Designing a minibinder for a Massilia PASTA domain-containing protein

The target is a PASTA domain-containing protein from Massilia, possibly a single domain of it: MLQPEQVIEARVSVEKLAPYLKQVDAAASGTFNAAKGVPATGGFLVVAIRPGQQSKFWLDFNPPLPPAVASGLIAAAQGVQPPPVNGGTVVLAMKYGVAGGKVPAGPIPSPAEWATVAKAAGKPLEIGDLVDRIWK

The starting binder, our first reference, is: NEEEEEEIVEAIRKMFEELFEKFKAAIEEASNKYGLPSSAIIFILDLLALRRKMQKTEDVEEAEKLFEELLKMIPYFLRALKLMMEEEENQ

Here is the predicted structure of the unmutated complex.
């Protein structure tokens, strides 16, 4: 998990979060299964949810997903209504291997946008705080 | 007898917590070492939901059922881990 369990549990009901992520996972799998010409790849779908039932997604696949597949994946995931969230942002990463690609061993995704913001902060950031700076 | 039932529930809860902590630590270690797929995080959330029910229950039969559910999750996880380890070795 990208955030401590205590932080997640304080912000969202885990009983509502699990079904939400199952639906996001189904949307991602459906996108991958319908896609053609996707090379073997693996990586992360980063899921952020916050108060007001808002969600945002980032991808960190190596090699990158084809642009049409990437756009379709984000659109499909965005179509799933997130659970109510209180007190701050919840950030989770879901790992995938596609077309025979390897599921990443690393615990931390590194979307390109995130590195710039992390450097600008000049100090270690909690992932939710990092996302809050990016997601306006 | 209500005191005895409360003592039984607490004993089951203690056993649950000990096993839960070992199991969660094993999941976290495997995730860091082998790159568990998206179902691993969902599995951890289901595990946390199960613990929350155990912390609230005052019924012996429900406590026993919840402990059995935890026990059932362990072999499922170990099978999934074994399959991932086999795929890793084949690459």
């Amino acid at each position: 998990m990208l955030q401590p369990e205590q932080v997640i549990e304080a912000r969202v009901s885990v009983e509502k979060l699990a079904p939400y992520l199952k639906q996001v996972d189904a949307a991602a799998s459906g996108t991958f299964n319908a896609a053609k010409g996707v090379p073997a790849t693996g990586g992360f779908l980063v899921v952020a949810i916050r108060p007001g039932q808002q969600s945002k997604f980032w991808l960190d696949f190596n090699p990158p997903l084809p642009p049409a597949v990437a756009s379709g994946l984000i659109a499909a995931a965005q179509g799933v209504q997130p659970p109510p969230v209180n007190g701050g942002t919840v950030v989770l990463a879901m790992k995938y291997g596609v077309a025979g690609g390897k599921v990443p061993a690393g615990p931390i995704p590194s979307p390109a946008e995130w590195a710039t913001v992390a450097k600008a902060a000049g100090k270690p950031l909690e992932i939710g705080d990092l996302v809050d700076r990016i997601w306006k | 007898n209500e005191e005895e039932e409360e003592e039984i529930v607490e004993a089951i809860r203690k056993m649950f917590e000990e096993l839960f902590e070992k199991f969660k630590a094993a999941i976290e270690e495997a995730s860091n070492k082998y790159g568990l797929p998206s179902s691993a995080i969902i599995f951890i959330l289901d595990l946390l939901a199960l613990r929350r029910k155990m912390q609230k229950t005052e019924d012996v039969e429900e406590a026993e059922k919840l402990f059995e559910e935890l026990l059932k999750m362990i072999p499922y996880f170990l099978r999934a881990l074994k399959l991932m380890m086999e795929e890793e070795e084949n690459q």

All structures and effects on binding here are computed, so they are presumably sensible estimates, but none is a measurement.

1. Say we change the binder's L to M at position 48 and K to R at position 53. Gain, loss, or no real change in binding? A predicted gain, and this variant becomes the reference. On the binder's second helix, M48 keeps leucine's contacts with target E5 and V14 and also reaches M1 and E9. Either residue at 53 only grazes target E15, so the longer, flexible methionine seems the likelier contributor.

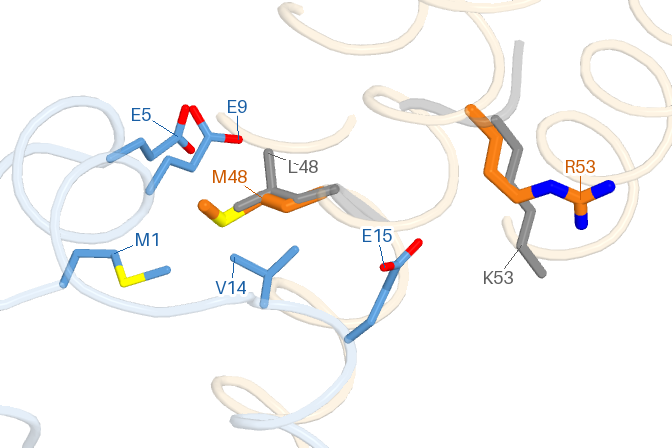
L to M at 48 and K to R at 53, with old side chains gray, new ones orange, and target M1, E5, E9, V14 and E15 blue. In every panel, a dashed line is a polar contact in that particular model; some don't hold up in repeat predictions, and the text doesn't count them.

2. Does N to W at position 32, with I to H at position 42, help or harm? It harms predicted binding greatly. N32 only brushes the target, but I42 rests against target L21 and K22. The variant cannot be placed reliably, perhaps because polar histidine suits that patch poorly or tryptophan needs too much room.

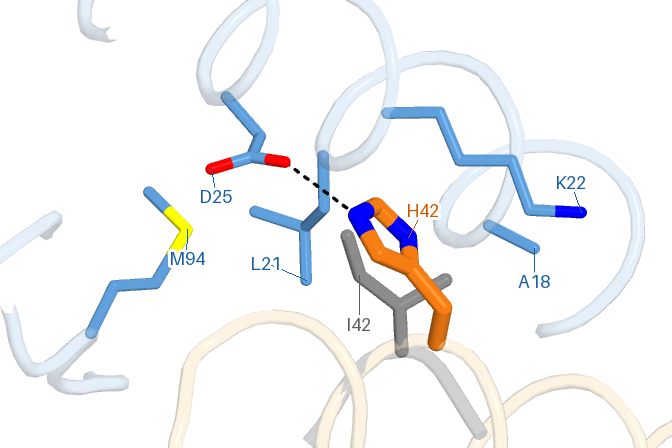
I to H at 42, with target A18, L21, K22, D25 and M94.

3. What is your verdict on E to K at position 21 with S to D at position 31: help, hindrance, or neither? A large predicted help, and both are kept. On the first helix, D31 turns serine's faint contact with target K95 into a salt bridge, while position 21 has no lasting contact either way. Binder R51 also gains a bridge to target E9. These charge pairs plausibly explain the improvement.

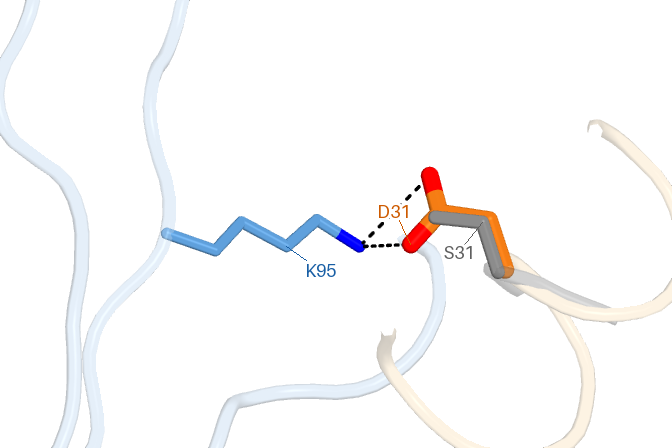
S to D at 31, with target K95.

4. Suppose we try D to F at position 31 and M to F at position 48. Gain or loss? A heavy predicted loss, with no dependable placement on the target. Phenylalanine cannot replace the bridge to target K95, and its rigid ring may fit badly where methionine lies among target M1, E5, E9 and V14.

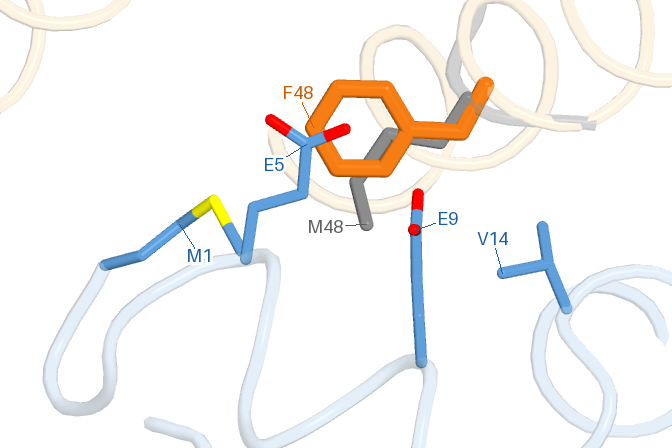
M to F at 48, with target M1, E5, E9 and V14.

5. Plainly, do I to M at position 42 and R to K at position 52 help or harm? They are predicted to harm. M42 meets target L21, K22 and D25 just as isoleucine does, and K52 even forms a salt bridge with target E15, which arginine hardly reaches. The contacts do not explain this loss.

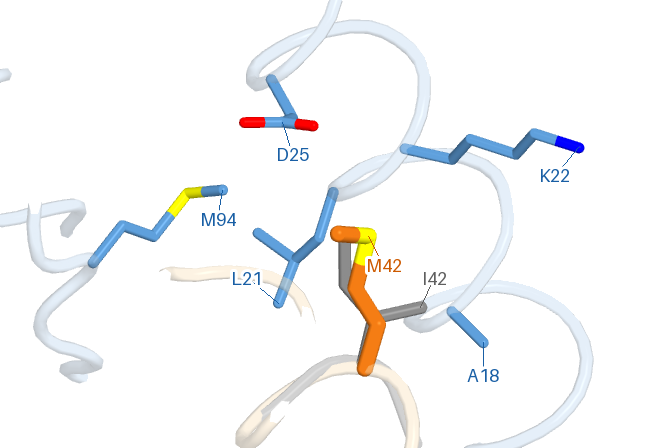
I to M at 42, with target L21, K22 and D25.

6. How would you judge G to L at position 35 with R to F at position 52? A predicted hindrance. In the binder's loop, L35 settles against target V103 and A105, which glycine only skims, while position 52 stays at the fringe of target E15. Binder A49 and R53 gain contacts too, so contacts give no clear cause. Possibly the loop needs glycine's backbone freedom.

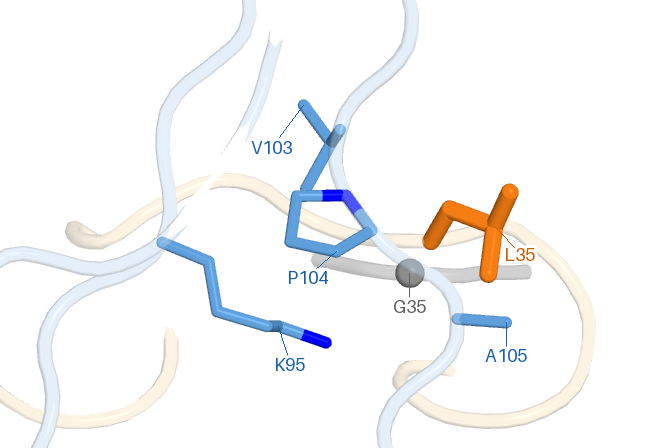
G to L at 35, with target K95, V103, P104 and A105.

7. Say we introduce S to A at position 38 and I to L at position 41. Does binding rise, fall, or hold? It is predicted to rise, and this becomes the reference. A38 gives up serine's hydrogen bond to target D25 but retains the packing against M94 and Y96 and the backbone hydrogen bond with K95. L41 stays on target L92 and trades M1 for L21. A better nonpolar fit may outweigh the lost bond.

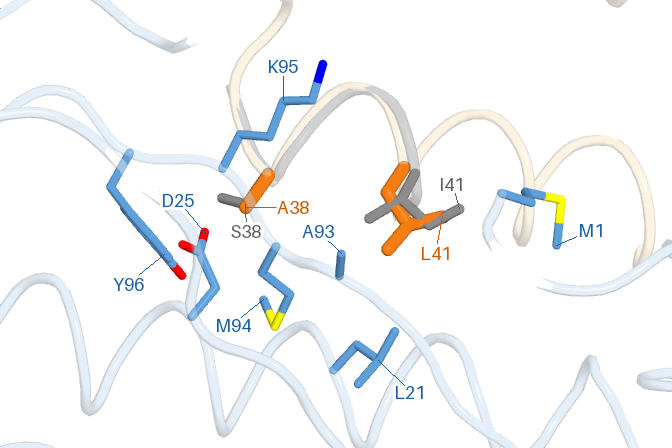
S to A at 38 and I to L at 41, with target M1, L21, D25, M94, K95 and Y96.

8. Would L to N at position 45 and M to H at position 48 help or harm? They harm predicted binding severely, leaving no trustworthy arrangement of the complex. In the reference, L45 covers target L17, A18 and L21, and M48 lies against target M1, E5, E9 and V14. Polar replacements probably pay for shedding water without finding good partners on this largely greasy stretch.

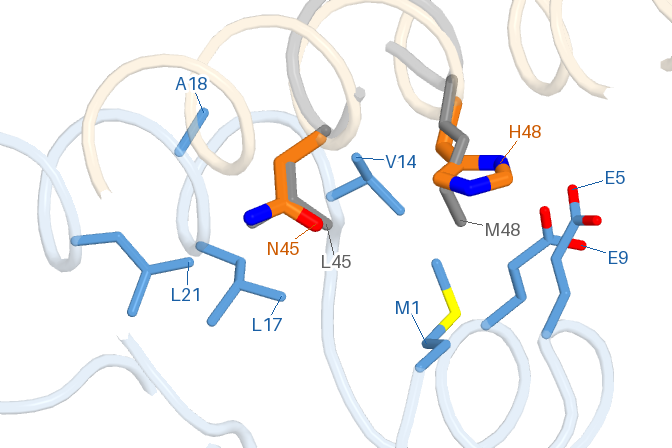
L to N at 45 and M to H at 48, with target M1, V14, L17, A18 and L21.

9. Your verdict on L to H at position 36 with I to V at position 42? A major hindrance in the prediction. Loop position 36 only brushes target K95 and V103 before and after. V42 keeps target L21 and K22 but, being shorter, loses D25. That lost reach may matter, or histidine may disturb the binder's own loop.

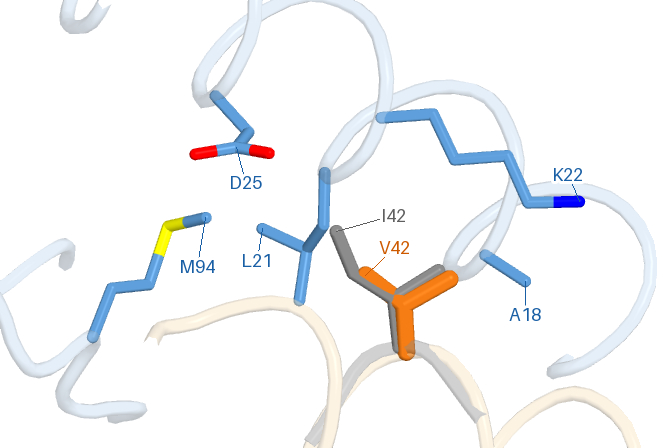
I to V at 42, with target L21, K22 and D25.

10. Imagine I to R at position 44 and L to D at position 45. Gain, loss, or neither? A large computed loss, with no reliable binding position. I44 scarcely meets target M1, whereas L45 sits on target L17, A18 and L21. Burying a charged aspartate against those nonpolar residues is probably costly, though arginine may share the blame.

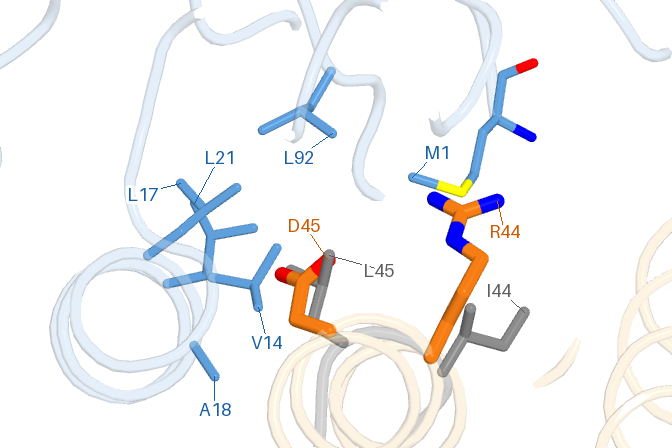
L to D at 45 and I to R at 44, overlaid on the reference's pose, with target M1, L17, A18 and L21.

11. Can you say whether L to I at position 45 and D to E at position 46 help or harm? They help predicted binding, and both carry forward. I45 keeps target L17 and A18 and exchanges L21 for V14, while binder L41 also leaves target L21. E46 preserves the salt bridge to target K22. With the chemistry conserved, the benefit presumably comes from shape or reach.

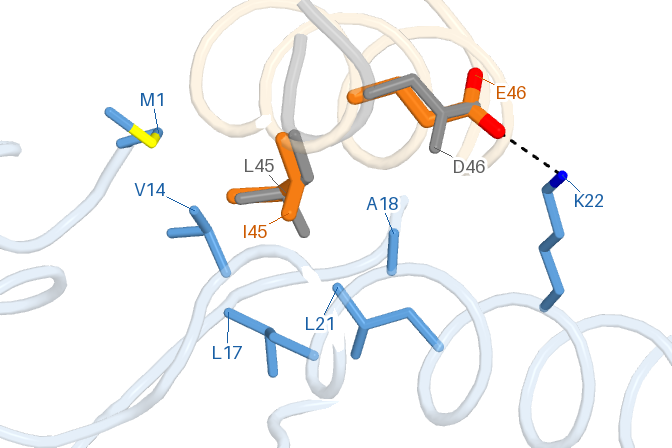
L to I at 45 and D to E at 46, with target V14, L17, A18, L21 and K22.

12. What do you make of P to F at position 37, A to D at position 38 and I to A at position 42? A large predicted hindrance. F37 loses proline's light touch on target K95 and V103. D38 keeps target Y96 and bonds to the backbone of G97, but forfeits M94 and the backbone bond with K95. A42 retains target L21 while losing K22 and D25. Elsewhere, binder R51 loses its bridge to target E5, and binder E28 approaches that like charge, suggesting a widespread disturbance.

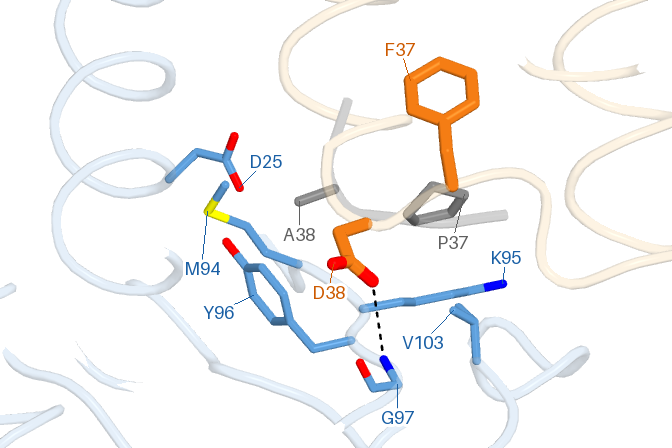
A to D at 38 and P to F at 37, with target M94, K95, Y96, G97 and V103.

13. Say we engineer E to P at position 3 and I to L at position 44. Gain, loss, or no real change? No real change is predicted, and the reference stays. Position 3 makes no stable contact in either form, and both side chains at 44 lean on target M1, which apparently accepts either shape.

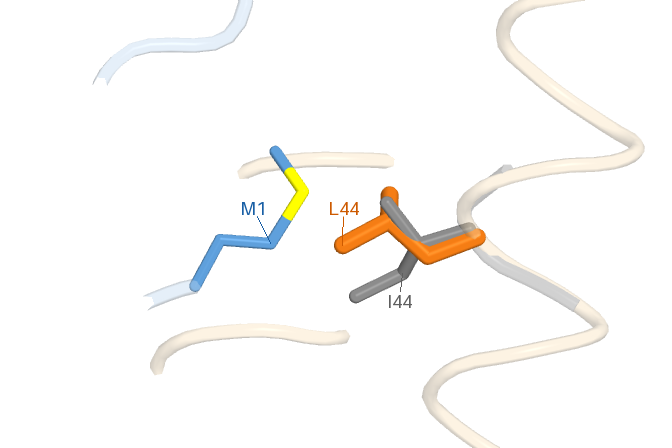
I to L at 44, with target M1.

14. Do A to E at position 49 and R to G at position 51 help or harm? They harm modelled binding. E49 keeps alanine's contacts with target V14 and E15 but puts a negative charge beside E15. G51 gives up arginine's salt bridges to target E5 and E9. Both changes seem ill suited to this acidic surface, and glycine may also loosen the helix.

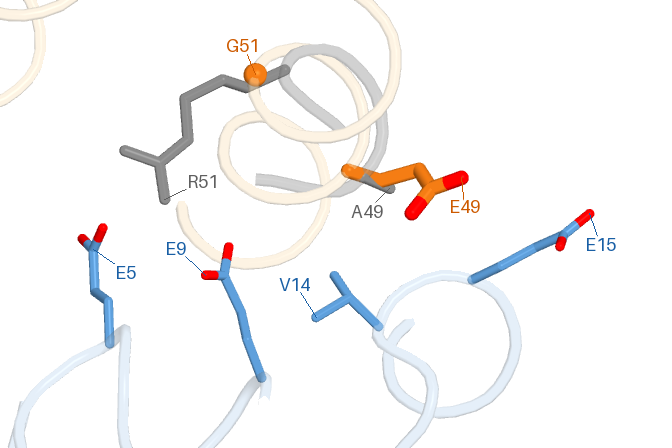
A to E at 49 and R to G at 51, with target E5, E9, V14 and E15.

15. Is I to L at position 45, with M to V at position 48, a help, a hindrance, or neither? A predicted hindrance. L45 trades target A18 for M1, while the shorter V48 keeps target E9 and V14 but loses M1 and E5. Binder R51 loses its bridges, although binder R52 gains bridges to target E9 and E15. Since leucine serves at 45 in earlier references, valine is a natural suspect, but the effects are not separated.

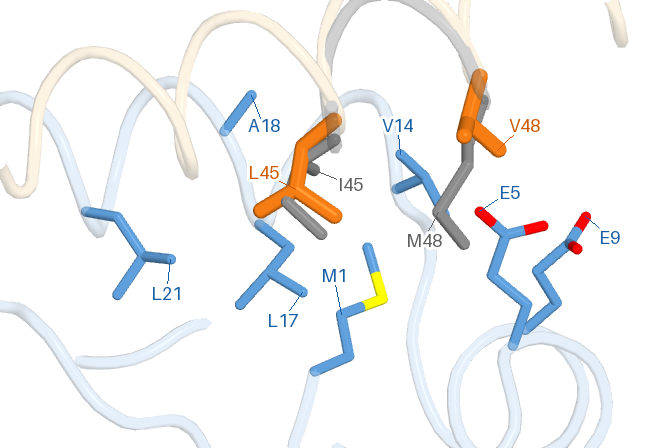
I to L at 45 and M to V at 48, with target M1, E5, E9, V14, L17 and A18.

16. Suppose we make L to N at position 41 and I to V at position 42. Which way does binding go? Sharply down, in the prediction. N41 exchanges packing against target M1 and L92 for a hydrogen bond to the backbone of A93, and V42 again loses target D25. The new polar contacts, including a bridge from binder K56 to target E15, apparently cannot repay the lost packing.

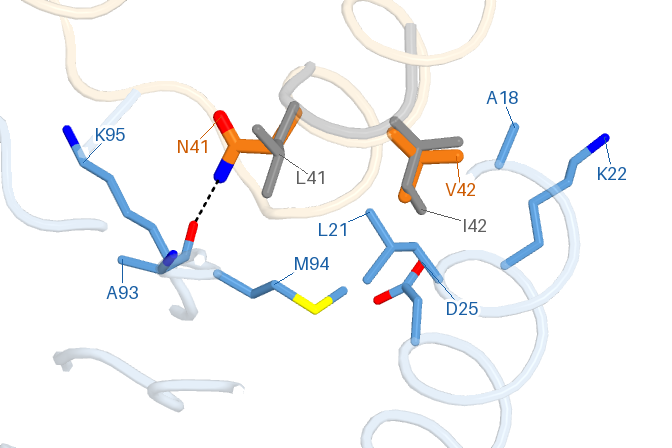
I to V at 42 and L to N at 41, with target L21, K22, D25 and A93.

17. Will F to Y at position 20, I to L at position 44 and R to Y at position 52 help or harm? They are predicted to help, and all enter the reference. Y20 adds a hydroxyl and hydrogen bonds to target E5, which phenylalanine merely grazes. Y52 lies against target E15, where arginine has no persistent contact, and L44 eases away from target M1. Leucine at 44 makes little difference in variant 13, so one or both tyrosines probably contribute.

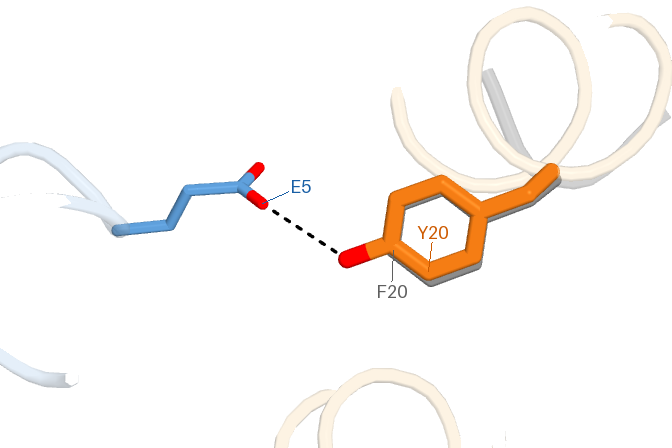
F to Y at 20, with target E5.

18. Could you give a verdict on K to A at position 24 with K to R at position 56? A severe predicted hindrance, with no credible placement of the binder. K24 lies against target E5 and forms a salt bridge with it, whereas K56 has no regular partner. Removing the charged side chain at 24 is the likelier cause.

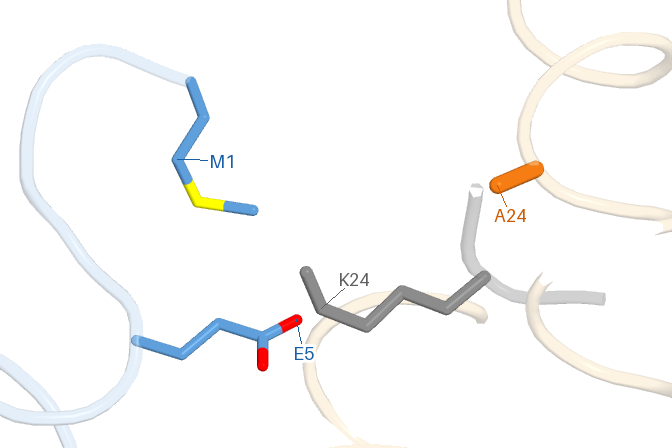
K to A at 24, with target M1 and E5.

19. Say we put in K to R at position 24 and P to L at position 37. Gain, loss, or no real change? A large predicted loss. R24 keeps the bridge to target E5 but not lysine's packing, and L37 presses on target V103, which proline only skims. The binder shifts, parting its D31 from target K95, L41 from target M1 and I45 from target V14. Lysine's fit, proline's rigidity, or both may help hold the alignment.

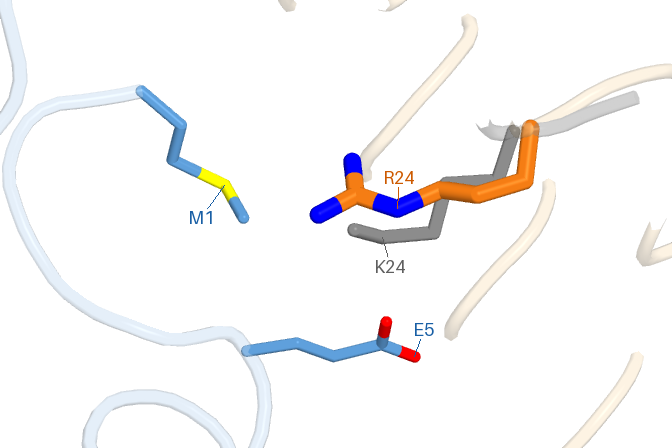
K to R at 24, with target M1 and E5.

The best design overall is variant 17, with a confidently modelled interface and far better predicted binding than the start: NEEEEEEIVEAIRKMFEELYKKFKAAIEEADNKYGLPASALIFLIELMALRYRMQKTEDVEEAEKLFEELLKMIPYFLRALKLMMEEEENQ

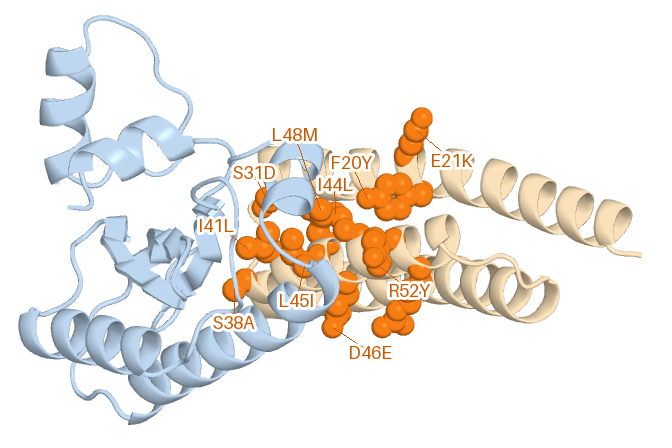
The whole final complex, with the target pale blue, the binder pale orange, and side chains that differ from the start as orange spheres.

So what does this target want? The predictions favor a nonpolar face on the binder's second helix. A small A38 sits against target M94 and Y96, its backbone bonded to K95. L41 meets target M1, L92 and M94; I42 meets target L21, K22 and D25; I45 covers target V14, L17 and A18; and flexible M48 stretches between target M1 and V14.

Around that face, they favor complementary polar partners: binder D31 for target K95, binder E46 for target K22, binder K24 and Y20 for target E5, and binder R51 for target E5 and E9. Binder A49, Y52 and R53 rest against target E15.

They disfavor polar or charged replacements at binder positions 41, 42, 45 and 48, and acids at 38 or 49. Every variant that replaces I42, M48 or K24, or alters the loop from 35 to 37, is predicted to bind worse, even when it gains contacts. Because the changes come in groups, each preference for a single position remains an inference.